Nanobody variants against an Acinetobacter surface antigen

A loop proline is the landmark of this site on the Acinetobacter surface antigen. Acidic residues follow it in the same loop, with a helical patch and a second, charged loop nearby.

Target sequence: MVDVNENLTDTTSTYKDDTHRQSQEYWKENYNKTPYYKDALTHYPDLEYDRDYSGAYNLGYTSRRENEGRHFDEMEGNLQQKWEETKRESRLKWEQAKHAIKDAWDRM

Starting nanobody: QLQLVESGGGLVQAGGSLRLSCTASGSFYNPGWFRQGPGKEREFVAVIKSGDGNTYYVDSVKGRFTISRDNAKNTLYLQMNSLKSEDTAVYYCAANARPGAREYYWGKGTRVTVSS

This is the structural model for those sequences.
Amino acid sequence: MVDVNENLTDTTSTYKDDTHRQSQEYWKENYNKTPYYKDALTHYPDLEYDRDYSGAYNLGYTSRRENEGRHFDEMEGNLQQKWEETKRESRLKWEQAKHAIKDAWDRM
Amino acid sequence: QLQLVESGGGLVQAGGSLRLSCTASGSFYNPGWFRQGPGKEREFVAVIKSGDGNTYYVDSVKGRFTISRDNAKNTLYLQMNSLKSEDTAVYYCAANARPGAREYYWGKGTRVTVSS
């Protein structure tokens, strides 16, 4: 069900909220099975989902939603800057975080 | 602040087994084993994640080494089976002293030599 006209106001908030929640739940359950997590762990054995990865997966999801139709490569510079602004206490540098960001971007 | 003391190293024939121990002076978090072979950089061997208890291993030791811990004794173990000459190294224990701390404390190491 899609409304595409300025005279149509019917958008379902559950579509966006549920999809975002499902994305975050998926990565919380799967981030530690990825090859890039295993690679990063050899340098930072204390990696955690909430501190280190949740922000990266969230950035990938939200940036894809805001930029539908664009390729990840087109956004990489912007995403790198956004990661540095939002990473807080994450141990991940861009070269490590970009794999998680791309995964969430691609999975949408 | 956190002191870690490894033991159990020695000389063993290829195919043999050894069990390393690491005794901590207090609670320890995300404990792991690392090793440094002759002329090589120190490399990750195994870790136990404190949050979920999951274990991770470098590929070269999967199926042969088992990391475990005994919290009542503040001790970390590495059971090493089917040892190969390439496992020859000084083995180090390392851990955080608190959850969320970023500083990793290291033991002085225990030598393992695997003869062919």

Structures and outcomes here are all computed, and nothing has been measured. Residues are numbered sequentially along each chain, not by an antibody scheme. Every edit is made in the binder, and each mutant is compared with the template, the best design up to that point.

(1) Lys49Arg changes a lysine at the start of CDR2 that hydrogen-bonds to the backbone of target Pro45 and Leu47. When it is introduced into the template, predicted binding declines sharply. No reliable complex emerges. Arginine keeps the charge, so the site probably depends on lysine's reach and compact tip.

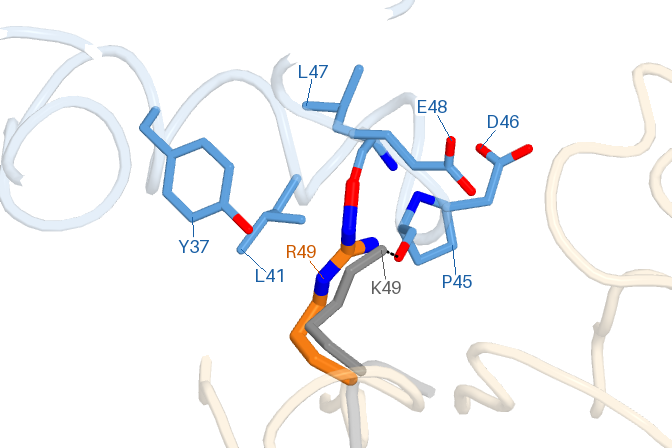
Lys49Arg, with the old side chain gray, the new one orange, and target residues including Pro45 and Leu47 blue. In every panel, a dashed line is a polar contact in that particular model; some don't hold up in repeat predictions, and the text doesn't count them.

(2) Asn96Leu replaces a residue at the base of CDR3 that only grazes target Asp46. In this mutant, the binder's modelled hold is much weaker. The nanobody cannot be placed with confidence, perhaps because a nonpolar side chain is a poor neighbour for a carboxylate.

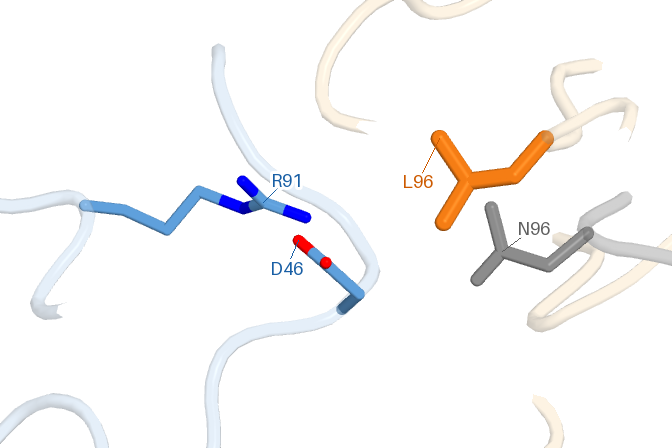
Asn96Leu with target Asp46 and Arg91.

(3) Tyr104Thr exchanges a CDR3 ring that rests on target Pro45 for a short, branched side chain. Against the target, the mutant is predicted to perform far worse than the template. Its docking is uncertain, and threonine may be too short to cover the target loop.

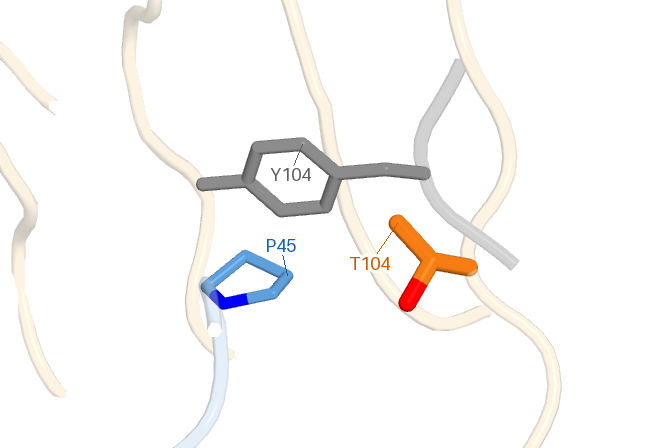
Tyr104Thr beside target Pro45.

(4) Asn96Lys puts a positive charge where asparagine brushes target Asp46. As a variant of the template, it is expected to be a much weaker binder. No dependable arrangement appears despite the complementary charges, which suggests there is little room for a long side chain.

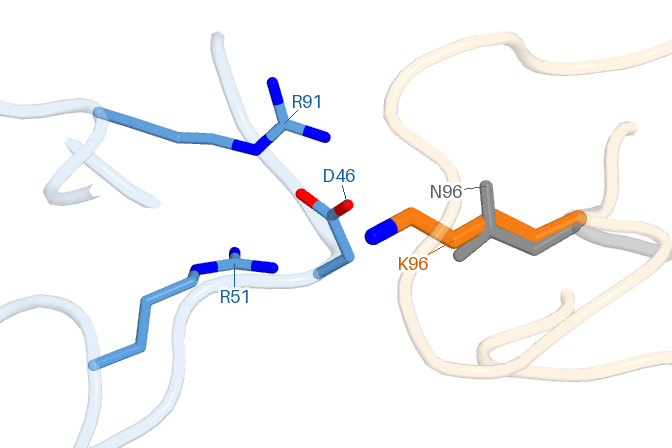
Asn96Lys laid onto the template's pose, with target Asp46, Arg51 and Arg91.

(5) Arg102Lys alters a CDR3 arginine that hydrogen-bonds to the backbone of target Glu89 and, through its own backbone, to the like-charged target Arg91. The edit is predicted to be roughly neutral for binding, and the template stays. Lysine forms a salt bridge with Glu89 and lies against Arg91, apparently a fair exchange for the hydrogen bonds.

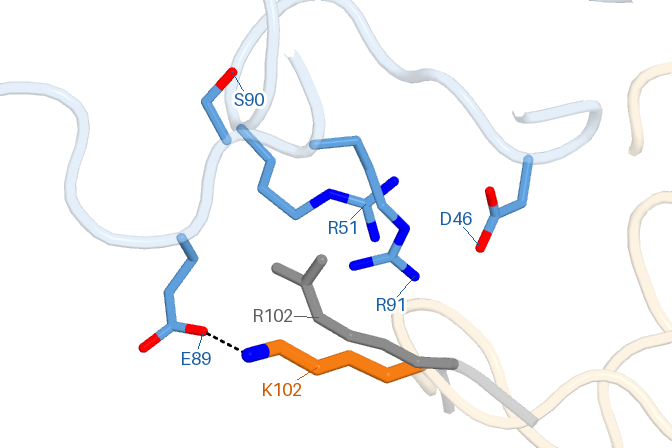
Arg102Lys with target Glu89, Ser90 and Arg91.

(6) Asn96Tyr places an aromatic ring at the position skimming target Asp46. With this edit in the template, computed binding falls steeply. The complex is poorly defined, as with leucine and lysine. All three are bulkier than asparagine, so a small polar residue seems to fit best.

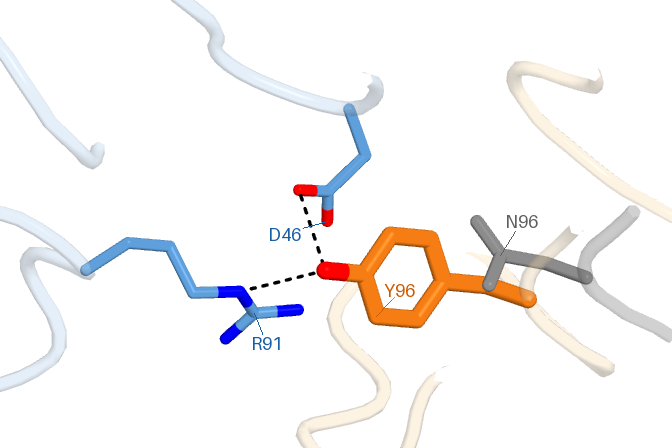
Asn96Tyr near target Asp46 and Arg91.

(7) Val47Phe and Lys49His come together. The valine, just before CDR2, lightly contacts target Leu41 and Pro45, while the lysine bonds to the target loop's backbone. In the double mutant, the predicted hold is far weaker, and no convincing pose remains. Phenylalanine may crowd the proline, or histidine may fall short of the backbone, but the effects cannot be separated.

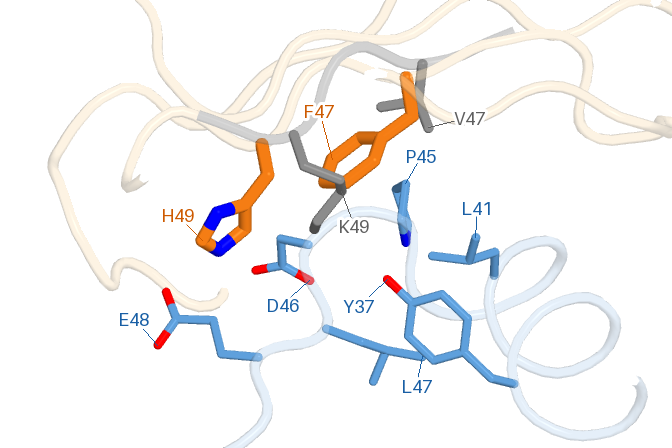
Val47Phe and Lys49His with target Leu41, Pro45 and Leu47.

(8) Tyr104Phe removes the hydroxyl from the ring lying on target Pro45. In the prediction, this mutant performs about on par with the template, and it is not carried forward. Phenylalanine lies against target Pro45 and Asp46, so the hydroxyl appears dispensable.

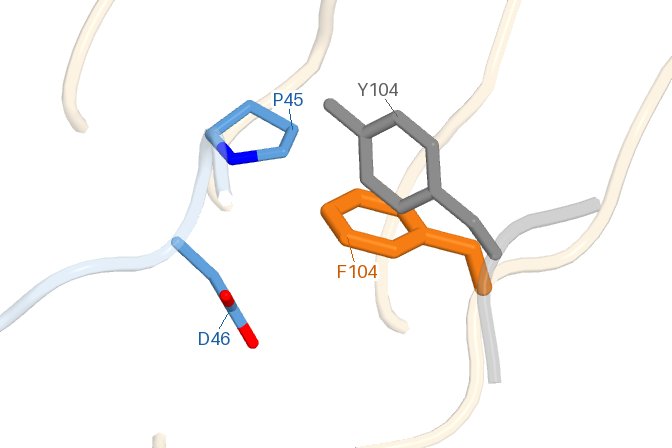
Tyr104Phe with target Pro45 and Asp46.

(9) Asn54Met changes a CDR2 residue in marginal contact with target Asn32. The mutant is a stronger predicted binder and becomes the template. Methionine makes no lasting target contact, but elsewhere binder Asn96 now hydrogen-bonds to and presses against target Asp46, which binder Tyr104 also reaches. Any benefit therefore seems indirect.

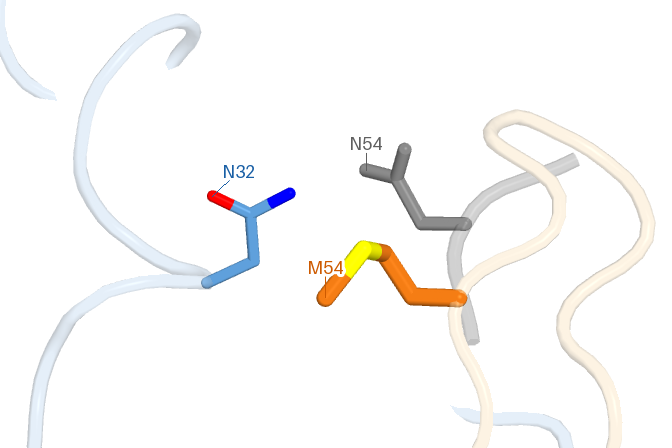
Asn54Met near target Asn32.

(10) Tyr29Arg and Tyr104Arg replace a CDR1 tyrosine with no stable target contact and the CDR3 tyrosine covering target Pro45 and Asp46. Applied together, they are predicted to benefit binding, and both enter the template. Arg104 rests on target Asp46, while Arg29 has no consistent partner. Added positive charge plausibly suits the acidic loop, though neither edit can be credited alone.

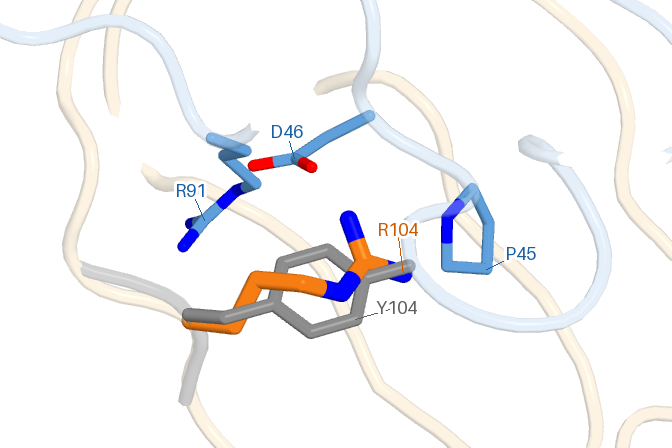
Tyr104Arg with target Pro45, Asp46 and Arg91.

(11) Tyr56Ala removes a ring just past CDR2 that lies across target Tyr37, Lys38 and Leu41. Once it enters the design, modelled binding drops sharply, and the binder has no well-defined position. A methyl group probably cannot replace the ring's broad contact with this helical patch.

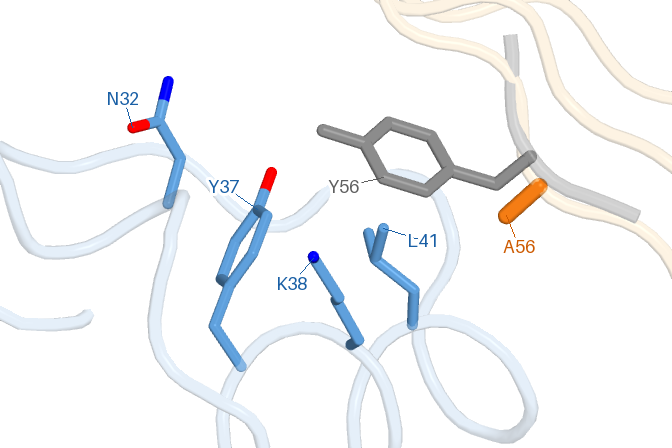
Tyr56Ala with target Asn32, Tyr37, Lys38 and Leu41.

(12) Arg102Lys and Arg104Lys both change CDR3 arginines. Arg102 now forms a salt bridge with target Glu89 and hydrogen bonds along Glu89, Ser90 and Arg91, while Arg104 rests on target Asp46. This mutant's computed hold is much weaker, with no trustworthy pose. Charge is conserved, so arginine's shape or bonding likely matters. Arg102Lys was neutral earlier, which casts suspicion on position 104, but that was in a different template.

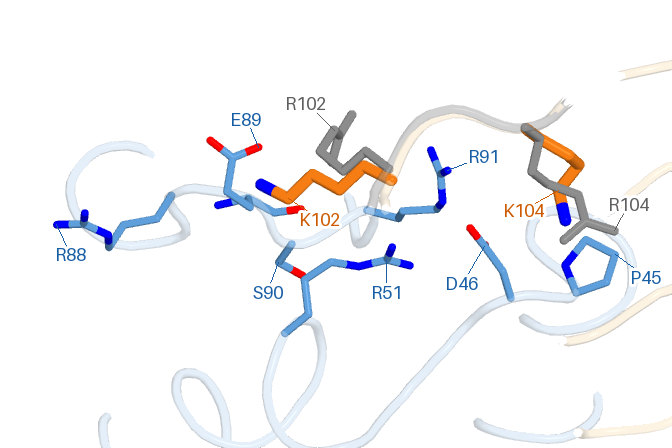
Arg102Lys and Arg104Lys laid onto the template's pose, with target Asp46, Glu89, Ser90 and Arg91.

(13) Asp52Tyr replaces a CDR2 aspartate that just reaches target Asn32. The mutant is predicted to perform worse than the template. Tyrosine finds no steady partner, so the edit may give up a small polar contact for nothing in return.

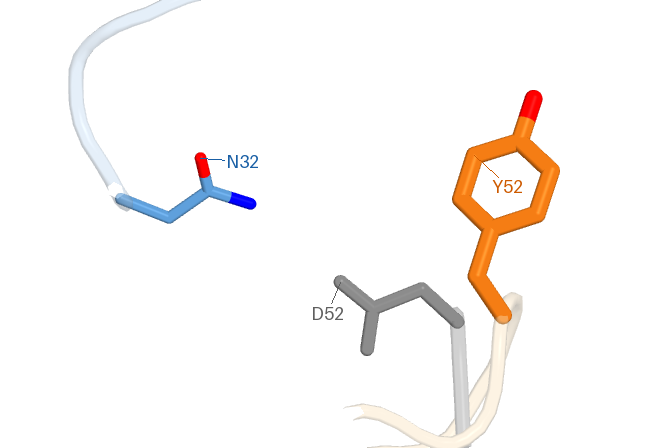
Asp52Tyr near target Asn32.

(14) Arg102Asn shortens and neutralizes the side chain engaging the target loop from Glu89 to Arg91. This variant is expected to bind far more weakly than the template. Asn102 keeps only its backbone hydrogen bond to target Arg91, and binder Gly100 loses its backbone bond to target Glu48. A long, positive side chain probably both reaches Glu89 and steadies CDR3.

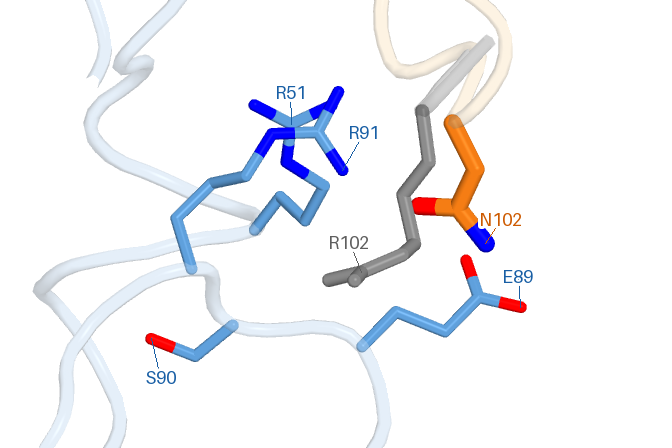
Arg102Asn with target Arg51, Glu89, Ser90 and Arg91.

(15) Arg104Gly deletes the side chain that leans on target Asp46. Applied to this binder, it is predicted to be highly detrimental. No clear binding mode remains. As with threonine, lost coverage of the target loop is a likely cause, and glycine may also loosen CDR3.

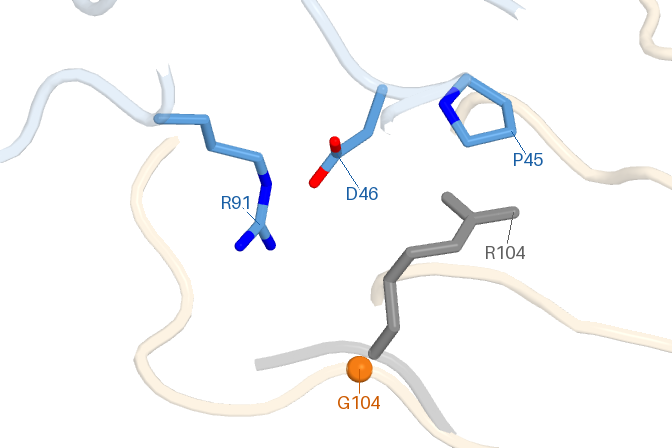
Arg104Gly laid onto the template's pose, with target Pro45, Asp46 and Arg91.

(16) Met54Asn returns the starting residue to a position where methionine has no regular target contact. When it is introduced, predicted binding improves, and the mutant becomes the template. Asparagine only skims target Asn32, which does not explain the gain. The opposite edit helped before Arg29 and Arg104 were present, so the preference may depend on the surrounding sequence.

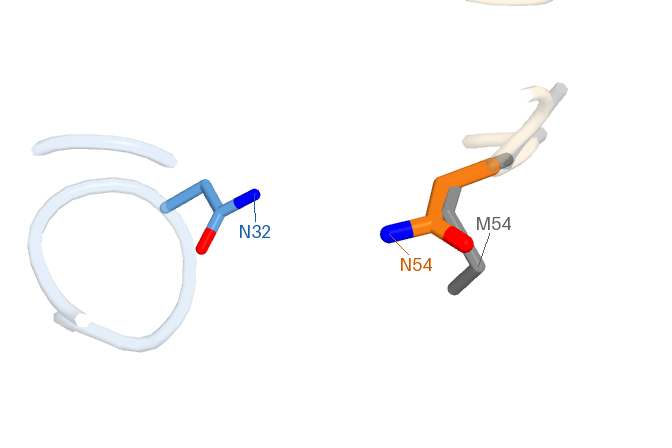
Met54Asn near target Asn32.

(17) Asn30Leu and Tyr56Ile act on separate patches. Asn30, in CDR1, touches target Asp46 and hydrogen-bonds to target Glu48, while Tyr56 covers target Tyr37 and Leu41. In this mutant, the modelled hold is far weaker and the placement unreliable. Leucine's side chain cannot hydrogen-bond and isoleucine lacks a flat ring, and either change could be responsible.

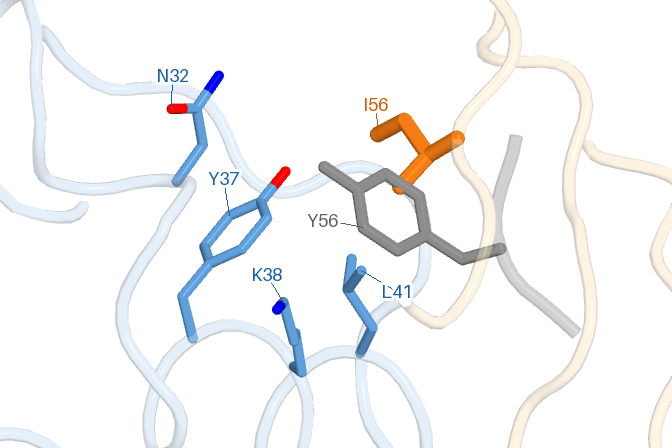
Tyr56Ile with target Asn32, Tyr37, Lys38 and Leu41.

(18) Arg29Ile and Gly100Lys both alter partners of target Glu48: in this template Arg29 forms a salt bridge with it, and Gly100 in CDR3 bonds to it through the backbone. The mutant's predicted performance is far worse. Ile29 has no stable contact, while Lys100 forms a salt bridge with target Asp50 and a backbone hydrogen bond to target Arg51. These gains apparently do not make up for releasing Glu48, though neither edit is isolated.

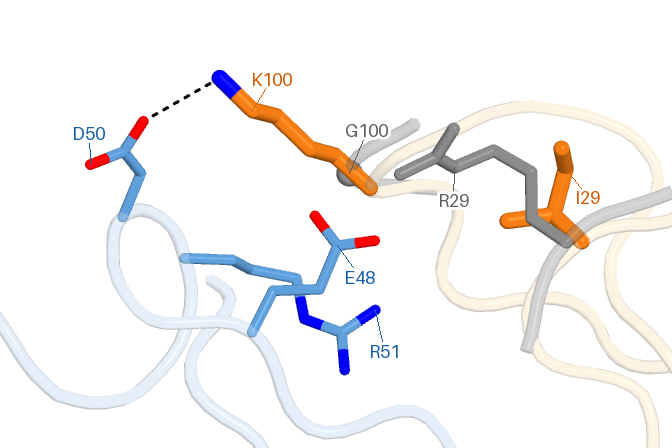
Arg29Ile and Gly100Lys with target Glu48, Asp50 and Arg51.

(19) Val47Ile slightly enlarges a side chain that now sits against target Pro45. This variant is a weaker predicted binder than the template. Isoleucine still meets Pro45, but the pose shifts. Binder Arg29 and Asn30 lose target Glu48, and Asn30 moves from target Asp46 to Pro45. New hydrogen bonds join binder Tyr56 to the backbone of target Asn32, and the binder's Gly100 backbone to target Arg91. The extra bulk seems to push CDR1 off its acidic partners.

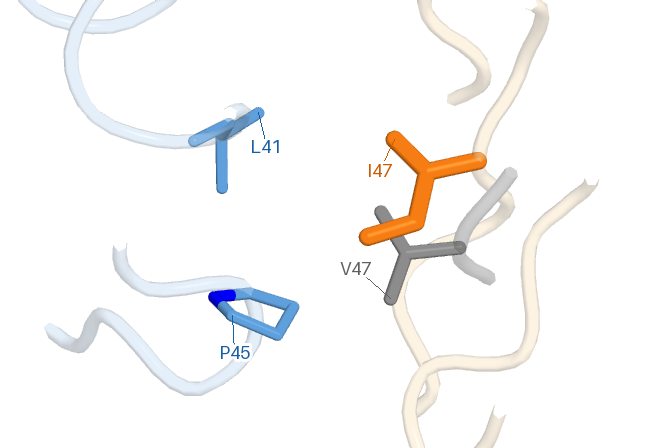
Val47Ile with target Leu41 and Pro45.

The best design overall is mutant 16, which differs from the start by Tyr29Arg and Tyr104Arg. It is predicted to bind far better than the starting nanobody, with moderate confidence in the modelled interface.

Final sequence: QLQLVESGGGLVQAGGSLRLSCTASGSFRNPGWFRQGPGKEREFVAVIKSGDGNTYYVDSVKGRFTISRDNAKNTLYLQMNSLKSEDTAVYYCAANARPGARERYWGKGTRVTVSS

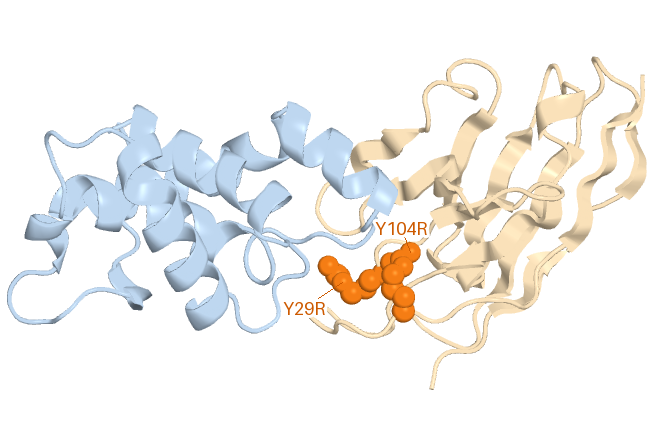
The final complex, with the target pale blue, the binder pale orange, and the side chains from Tyr29Arg and Tyr104Arg as orange spheres.

The predictions favor a binder that fits closely around target Pro45 and meets the neighbouring acids with polar and positive groups. Binder Phe34, Phe44 and Val47 make a nonpolar seat for the proline, where even isoleucine at 47 appears too large. Binder Lys49 bonds to the loop's backbone, and Tyr56 lays a ring across target Tyr37 and Leu41.

Around target Asp46 and Glu48, the favored binder residues are small amides at 30 and 96, glycine at 100, and arginines at 29 and 104, although the edits at 29, 30 and 100 appear only in pairs. Position 104 appears to need a large side chain, aromatic or arginine, and position 102 a long, positive one for target Glu89. Position 54 shows no consistent preference. The predictions argue against enlarging 96, shrinking 56, 102 or 104, and placing tyrosine at 52. They also caution against treating lysine and arginine as interchangeable, since keeping the charge does not reliably keep the predicted binding.